Designing a minibinder against a bacterial Imm-5-like domain

A phenylalanine on one of the target's helices is the landmark of this site, an aromatic ring among leucines with lysines, arginines and histidines nearby. The target is a bacterial Imm-5-like domain-containing protein, and the binder is a helical chain of 78 residues. Every structure and effect described here is computed, and none comes from a binding measurement.

Target sequence: MSKTEKEYFDLSIAQLQALGAWAADCAERSLTLYENIEQDDARPRRAIEGIRAFVASGKRTNALRKASLEAFRASSETKDLAASAAAKAASLAAASAFTHPFKDLRQAMHILGPASYSALAVELRNTATGQAEIEWAVANADESVADLLKKMPEQSGKGKRIDQLLQMLDQGIREKFK

Starting binder: GDEELEEFMEEILNEMLWALIDAMDNGENPEEAAELIELAEELIAEYEEAAKEGPVSEELKELAESVKERLEEMKAQQ

Co-folded model of the target and the binder:
Amino acid sequence: MSKTEKEYFDLSIAQLQALGAWAADCAERSLTLYENIEQDDARPRRAIEGIRAFVASGKRTNALRKASLEAFRASSETKDLAASAAAKAASLAAASAFTHPFKDLRQAMHILGPASYSALAVELRNTATGQAEIEWAVANADESVADLLKKMPEQSGKGKRIDQLLQMLDQGIREKFK
Amino acid sequence: GDEELEEFMEEILNEMLWALIDAMDNGENPEEAAELIELAEELIAEYEEAAKEGPVSEELKELAESVKERLEEMKAQQ
């Protein structure tokens, strides 16, 4: 057990499947930004395919954990910042299946990260597009995603651009499902 | 930036910590357990390489130590 105790809550596989579907949809919006740069590297695509397989089966596997790690490695290896953000979105989409049932600022990254990094990726190609991607992600989030997000601390937006995008998404979803 | 990399590594280490806890509680079959152990060792190696390149937060260091502790417990359980 961790030396730090956390506040726990109920979290079902079905809720994680709903999250995974939304996360996959969000991450897929920027996947081509990676693939146009790193044409022979399918690791981000495999991470998204992995989370979609979890959405269909409800079965969390070590292969899915590995796919997430491999997409993270892809994000670190590429020199293109937009491609890197797209790979991070894919990695976090695969990781969303493993969101833990405790209240922690860091767990919000598994929920919001796919959409936020996808927005960062498209914004790095065209600065006017990040806000639109956040709006799309909010419009496509359902109540199941919002219920999970409300279990987490609110995002402050303090920090780098990714933190601002996280806060915009967090605020938008919470407002939509008041 | 470097802070974004640390935050990302922290999330992945946290995922691994809970995977190890779940596996020990549920009694994974030997093949699944071996795969998880190998993945945990890969992640720890990546953390240790990152830690050589510069200072890491105490939070990340404690998380990595927790992962290492659970990894050793799981290996002893197998």

That phenylalanine is the target's F72, and the starting binder rests L5, F8, M9 and I12 against it. The binder's first helix continues toward the target's H100 and F102, while its second runs alongside the target's N62, K66 and R73. Each step changes a binder residue in the baseline, the best design so far.

Step 1. R70->W alters the binder's third helix, where the arginine only grazes the target's M1. Predicted affinity is lower, and the complex no longer has a reliable pose. So faint a contact does not explain the loss. The arginine may instead support the binder's own fold.

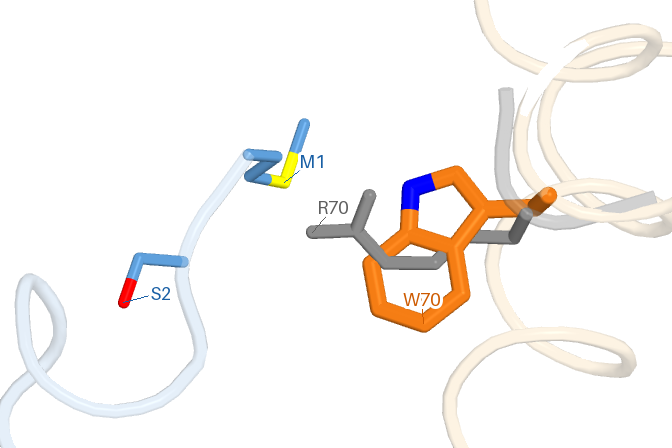
R70->W beside the target's M1 and S2, with the old side chain gray, the new one orange and target residues blue. Dashes in these pictures mark polar contacts in a single prediction; a bond that most other predictions lack is treated as absent in the text.

Step 2. E15->S shortens a first-helix glutamate that lies against the target's F98 and H110. Predicted affinity is essentially unchanged. The serine hydrogen-bonds to the target's R65, with a backbone bond as well, which may offset the lost packing. The baseline keeps E15.

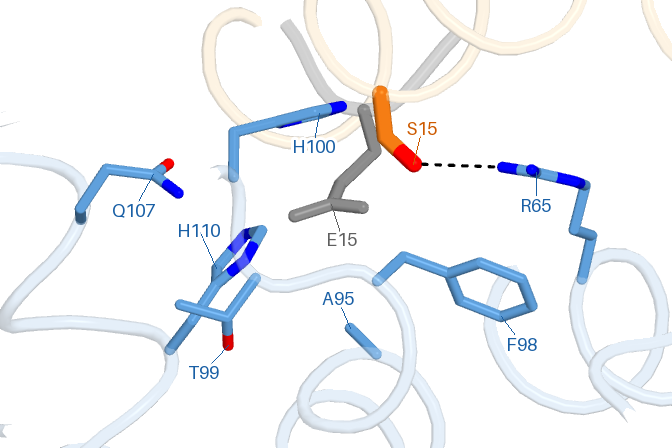
E15->S among the target's R65, A95, F98, T99, H100, Q107 and H110.

Step 3. E35->D removes a methylene from a second-helix residue that rests on the target's N62. The variant performs on a par with the baseline in silico and is not adopted. Aspartate makes no lasting contact with the target, so the original touch is probably worth little.

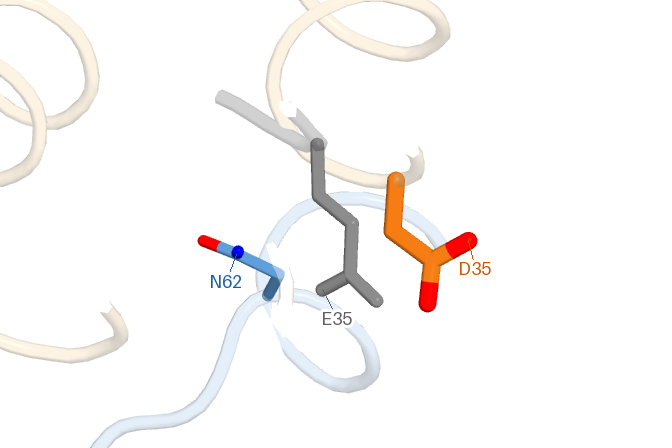
E35->D next to the target's N62.

Step 4. E32->Q neutralizes another second-helix glutamate, which has a backbone hydrogen bond with the target's N62. Predicted affinity holds level, and E32 stays. The bond survives, as one would expect if it does not depend on side-chain charge.

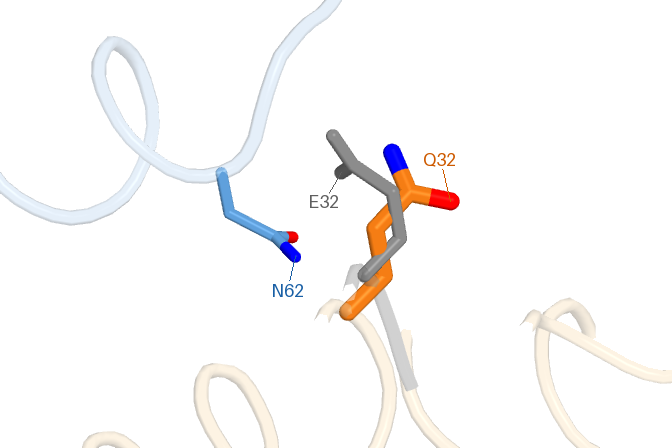
E32->Q and the target's N62.

Step 5. E11->R reverses the charge of a first-helix residue lying on the target's M109 and H110. In silico the change makes no real difference and is set aside. Arginine keeps the M109 contact but not the one with H110. Both side chains have an aliphatic stem, which may be enough to cover the methionine.

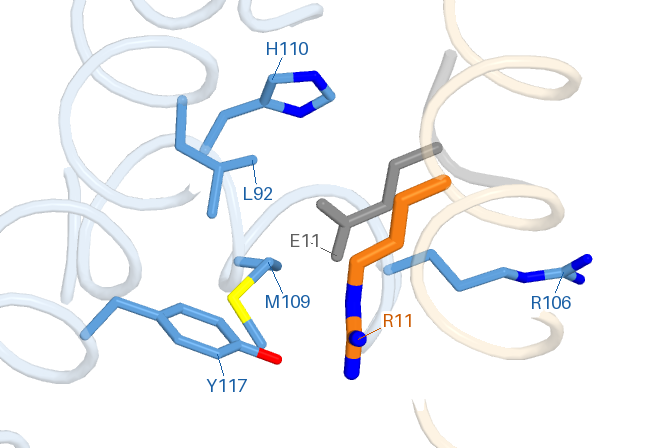
E11->R with the target's L92, R106, M109, H110 and Y117.

Step 6. E15->G removes altogether the side chain that meets the target's F98 and H110. Predicted affinity stays about where it was, as does the baseline. Glycine merely brushes the target's R65 and H100, while the binder's E11 picks up a hydrogen bond to H110. Taken with the serine result, this suggests that the E15 side chain is dispensable in this pose.

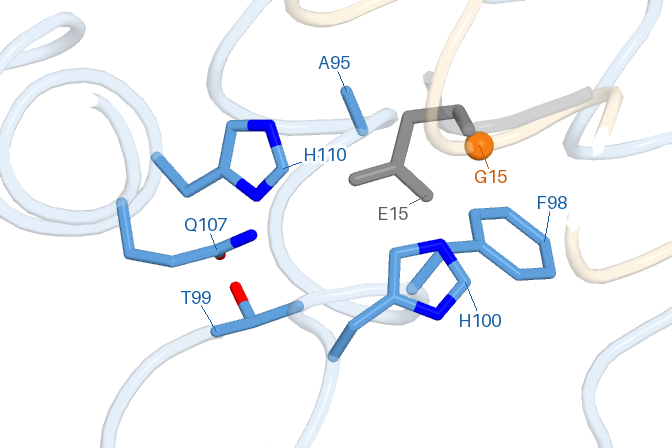
E15->G amid the target's A95, F98, T99, H100, Q107 and H110.

Step 7. E7->Q takes the charge off a first-helix glutamate that sits near the target's similarly negative D163. The variant neither outperforms nor underperforms in silico, and E7 remains. Glutamine finds no stable partner, though the binder's E3 now meets the target's K160 and its F8 reaches Y117. The repulsion was probably mild.

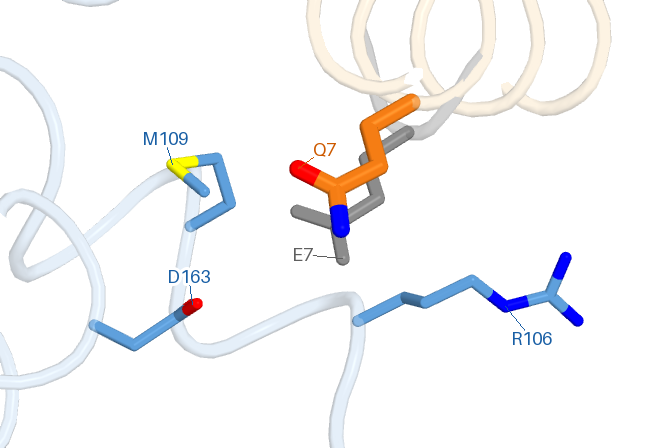
E7->Q near the target's R106, M109 and D163.

Step 8. R70->G strips away the third-helix side chain that skims the target's M1. This design underperforms in silico, and its placement on the target becomes uncertain. Since both a large and a tiny replacement lose ground, bulk alone is an unlikely cause. Arginine's charge or its preference for helices may matter within the binder, although the contacts cannot tell us.

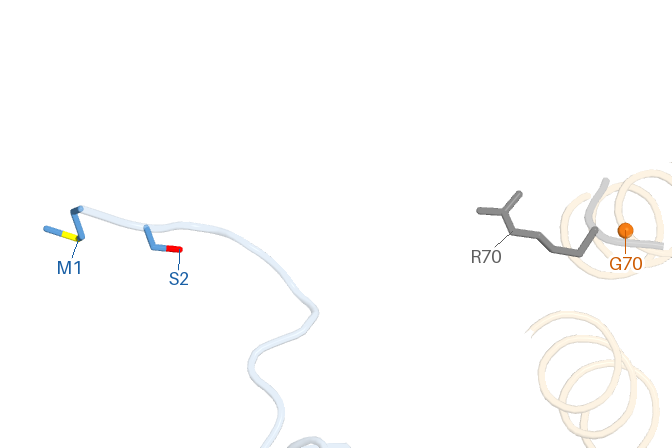
R70->G alongside the target's M1 and S2.

Step 9. L43->I moves a methyl branch closer to the backbone in the second helix, where the leucine only just reaches the target's L69. Predicted affinity is much higher, and this becomes the baseline. Isoleucine packs properly against L69, and the pose shifts. The binder's F8 gains the target's Y117, and E11 hydrogen-bonds to H110, including through the backbone. Meanwhile the binder's L5 leaves F72 and its E15 leaves F98. A closer hydrophobic fit at L69 seems to reseat the binder, so the benefit is probably spread across the interface.

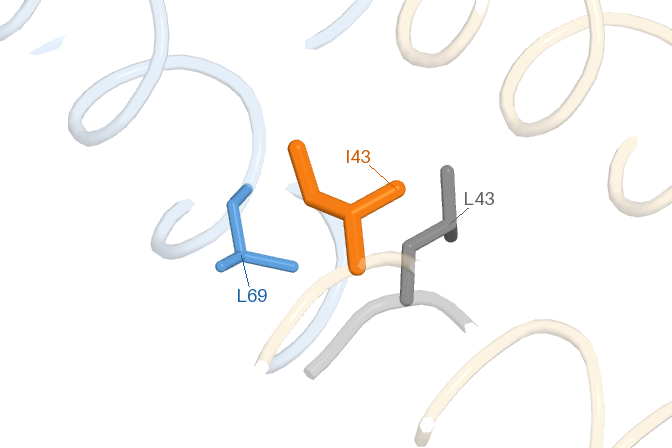
L43->I at the target's L69.

Step 10. I12->F puts a ring on the first helix where isoleucine sits against the target's F72, S91 and L92. Predicted affinity matches that of the new baseline, which retains I12. The ring keeps F72 but turns toward the target's S68 and L69. The binder's M16 moves from L69 to R65, and hydrogen bonds from E11 to the target's H110 and from E15 to its T99 disappear. This looks like an even trade of contacts.

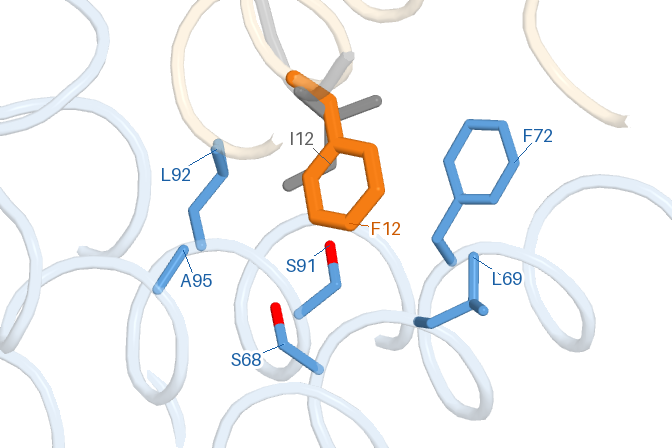
I12->F among the target's S68, L69, F72, S91, L92 and A95.

Step 11. F8->E substitutes an acid for the first-helix ring that nestles among the target's F72, K88, L92 and Y117. Predicted affinity is far lower, with no dependable pose left to inspect. The likely reason is that a carboxylate cannot replace the ring's broad nonpolar surface and is costly to bury, even with a lysine nearby.

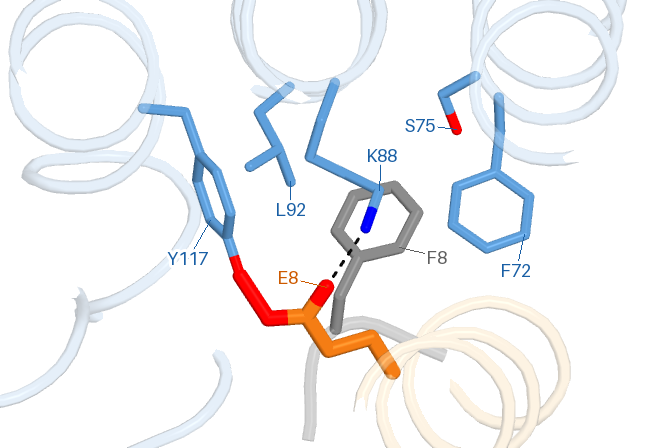
F8->E with the target's F72, S75, K88, L92 and Y117.

Step 12. W18->R replaces the first-helix tryptophan that lies on the target's loop residues H100 and F102. The variant underperforms in silico. Arginine reaches the same partners, but the binder's I12 loses the target's S91, and E15 gains F98 while switching its hydrogen bond to the backbone of T99. A flexible, charged side chain probably covers the loop's rings less well than a flat indole.

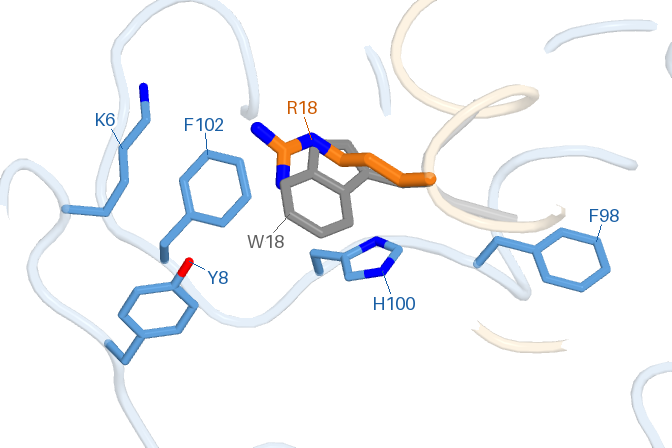
W18->R with the target's K6, Y8, F98, H100 and F102.

Step 13. E42->G deletes a second-helix side chain that forms salt bridges with the target's K66 and R73, leans on L69 and lies near the like-charged E70. The result is a much lower predicted affinity. Glycine hardly reaches L69 or R73. On the first helix, M16 gains the target's S68, but I12, E15 and A19 lose contacts with S91, T99 and R65, respectively. The glutamate's charge pairing and packing appear to outweigh any repulsion from E70, though a mid-helix glycine may also weaken the fold.

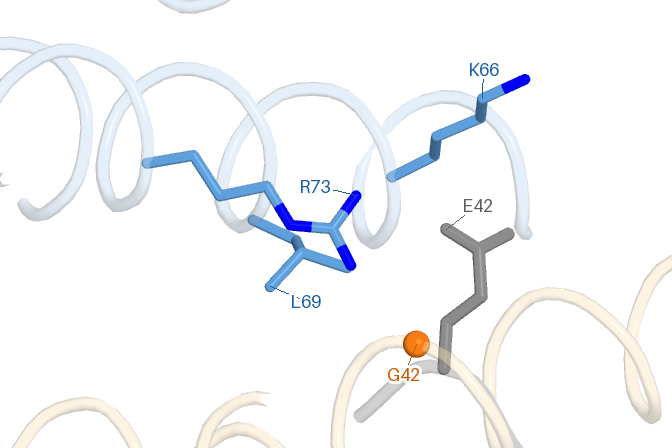
E42->G facing the target's K66, L69 and R73.

Step 14. E59->M changes a third-helix glutamate that, in this baseline, pairs with the target's K6 and R106 while sitting close to the acidic D104. It underperforms by a wide margin in silico. Methionine holds no consistent contact, and the pose moves. The binder's F8 comes away from the target's K88 and L92, and new contacts such as E11 on F72 and E15 with H110 apparently do not compensate. The salt bridges may have been helping to orient the binder.

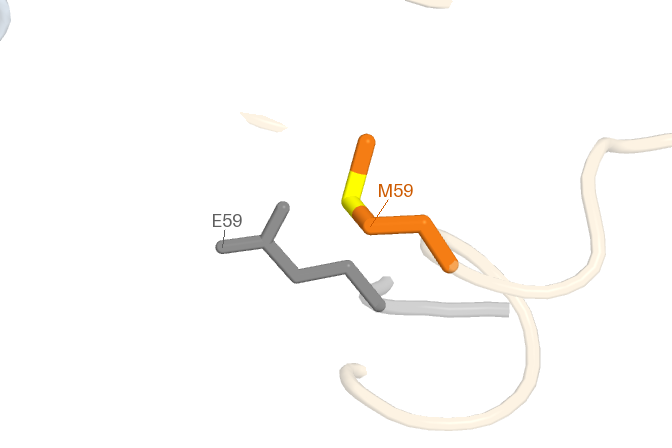
E59->M, with the old binder laid onto the new pose and no target residue close enough to be drawn.

Step 15. E7->Y brings an aromatic ring to the first-helix position where glutamate now rests on the target's M109, still near D163. Predicted affinity ends up far lower. Tyrosine scarcely meets M109, the binder's E11 loses its backbone hydrogen bond with H110, and I12 slips off S91. Glutamine was tolerated here, albeit in the earlier pose, so the ring's bulk or shape is a likelier cause than the missing charge.

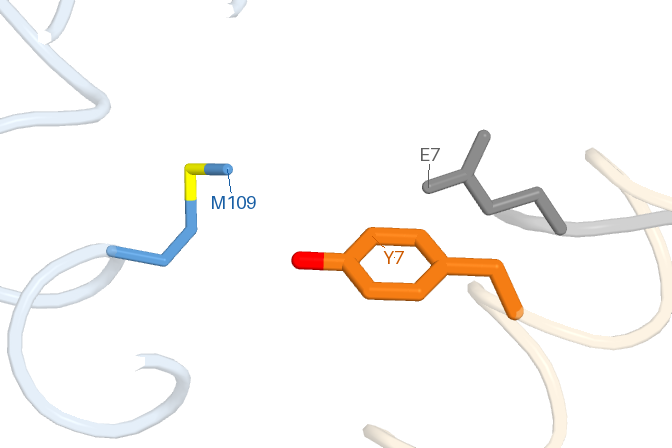
E7->Y beside the target's M109, with the old binder laid onto the new pose.

Step 16. A23->G removes a methyl group that presses on the target's R65 from late in the first helix. The variant outperforms the baseline in silico and takes its place, carrying I43 along. Glycine has only a glancing contact with R65, while the neighboring D22 of the binder now packs against the target's F98. The extra room may let this end of the helix settle closer, and in the resulting model D22 also forms salt bridges with the target's R60 and R65.

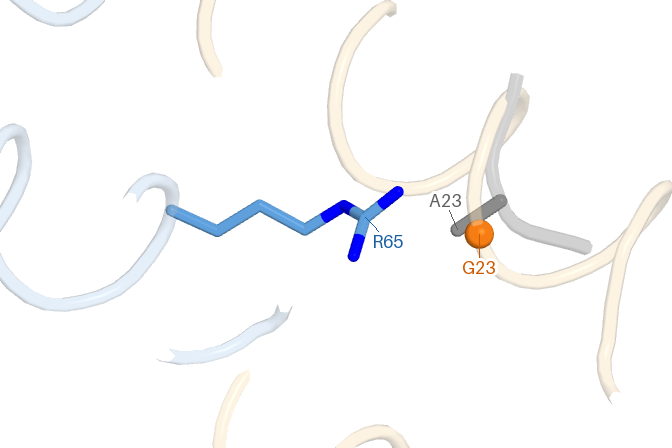
A23->G next to the target's R65.

Step 17. W18->R is now tested with G23 in place, the tryptophan still lying on the target's H100 and F102. Predicted affinity is lower, and W18 stays. Arginine again touches both residues, so the contacts alone do not explain the difference. The same result on two baselines supports a preference for the aromatic surface.

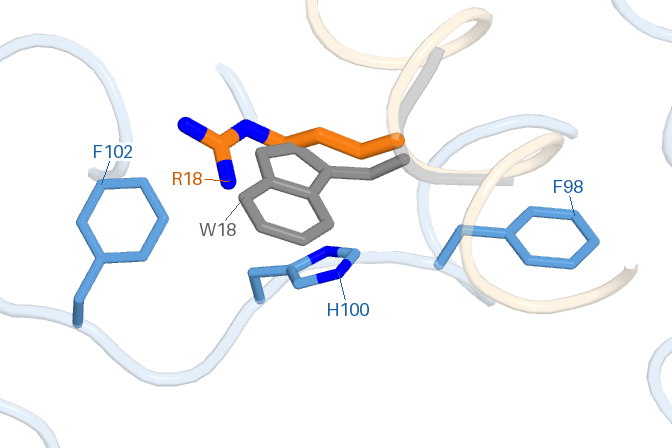
W18->R on the G23 baseline, with the target's F98, H100 and F102.

The best design overall is the one from step 16, which carries L43->I and A23->G. Its predicted affinity is much higher than that of the starting binder, and its interface is modelled with confidence.

Final binder: GDEELEEFMEEILNEMLWALIDGMDNGENPEEAAELIELAEEIIAEYEEAAKEGPVSEELKELAESVKERLEEMKAQQ

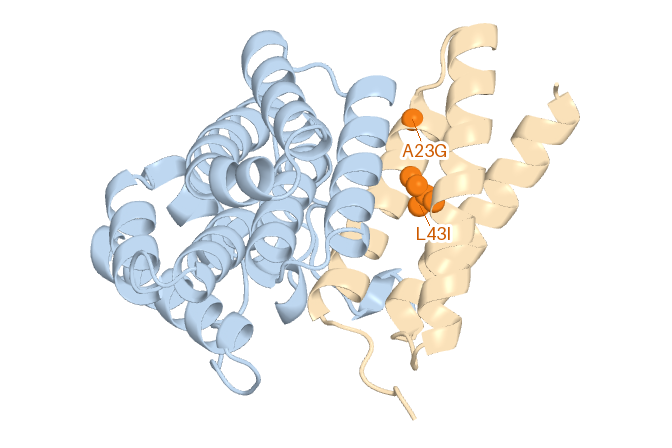
The final complex, with the target pale blue, the binder pale orange and the changed positions shown as orange spheres.

For this target, the predictions favor a hydrophobic center with well-placed acids around it. The binder needs a large nonpolar side chain such as F8 against the target's F72, L92 and Y117, with M9, I12 and M16 also covering F72. Isoleucine is preferred to leucine at binder position 43, facing the target's L69, and tryptophan to arginine at 18, facing H100 and F102. Glycine is preferred to alanine at 23, beside the target's R65.

The models also favor glutamate at binder position 42, which pairs with the target's R73, as E46 does. They favor keeping E59 and R70 too, although E59's salt bridges are absent from the final model and R70's role is unexplained. Binder positions 11, 15, 32 and 35 tolerated the changes tried in the starting pose, and position 12 later accepted phenylalanine. The predictions argue against an acid at position 8, a bulky ring at 7, arginine at 18, and giving up the charged side chains at 42, 59 or 70.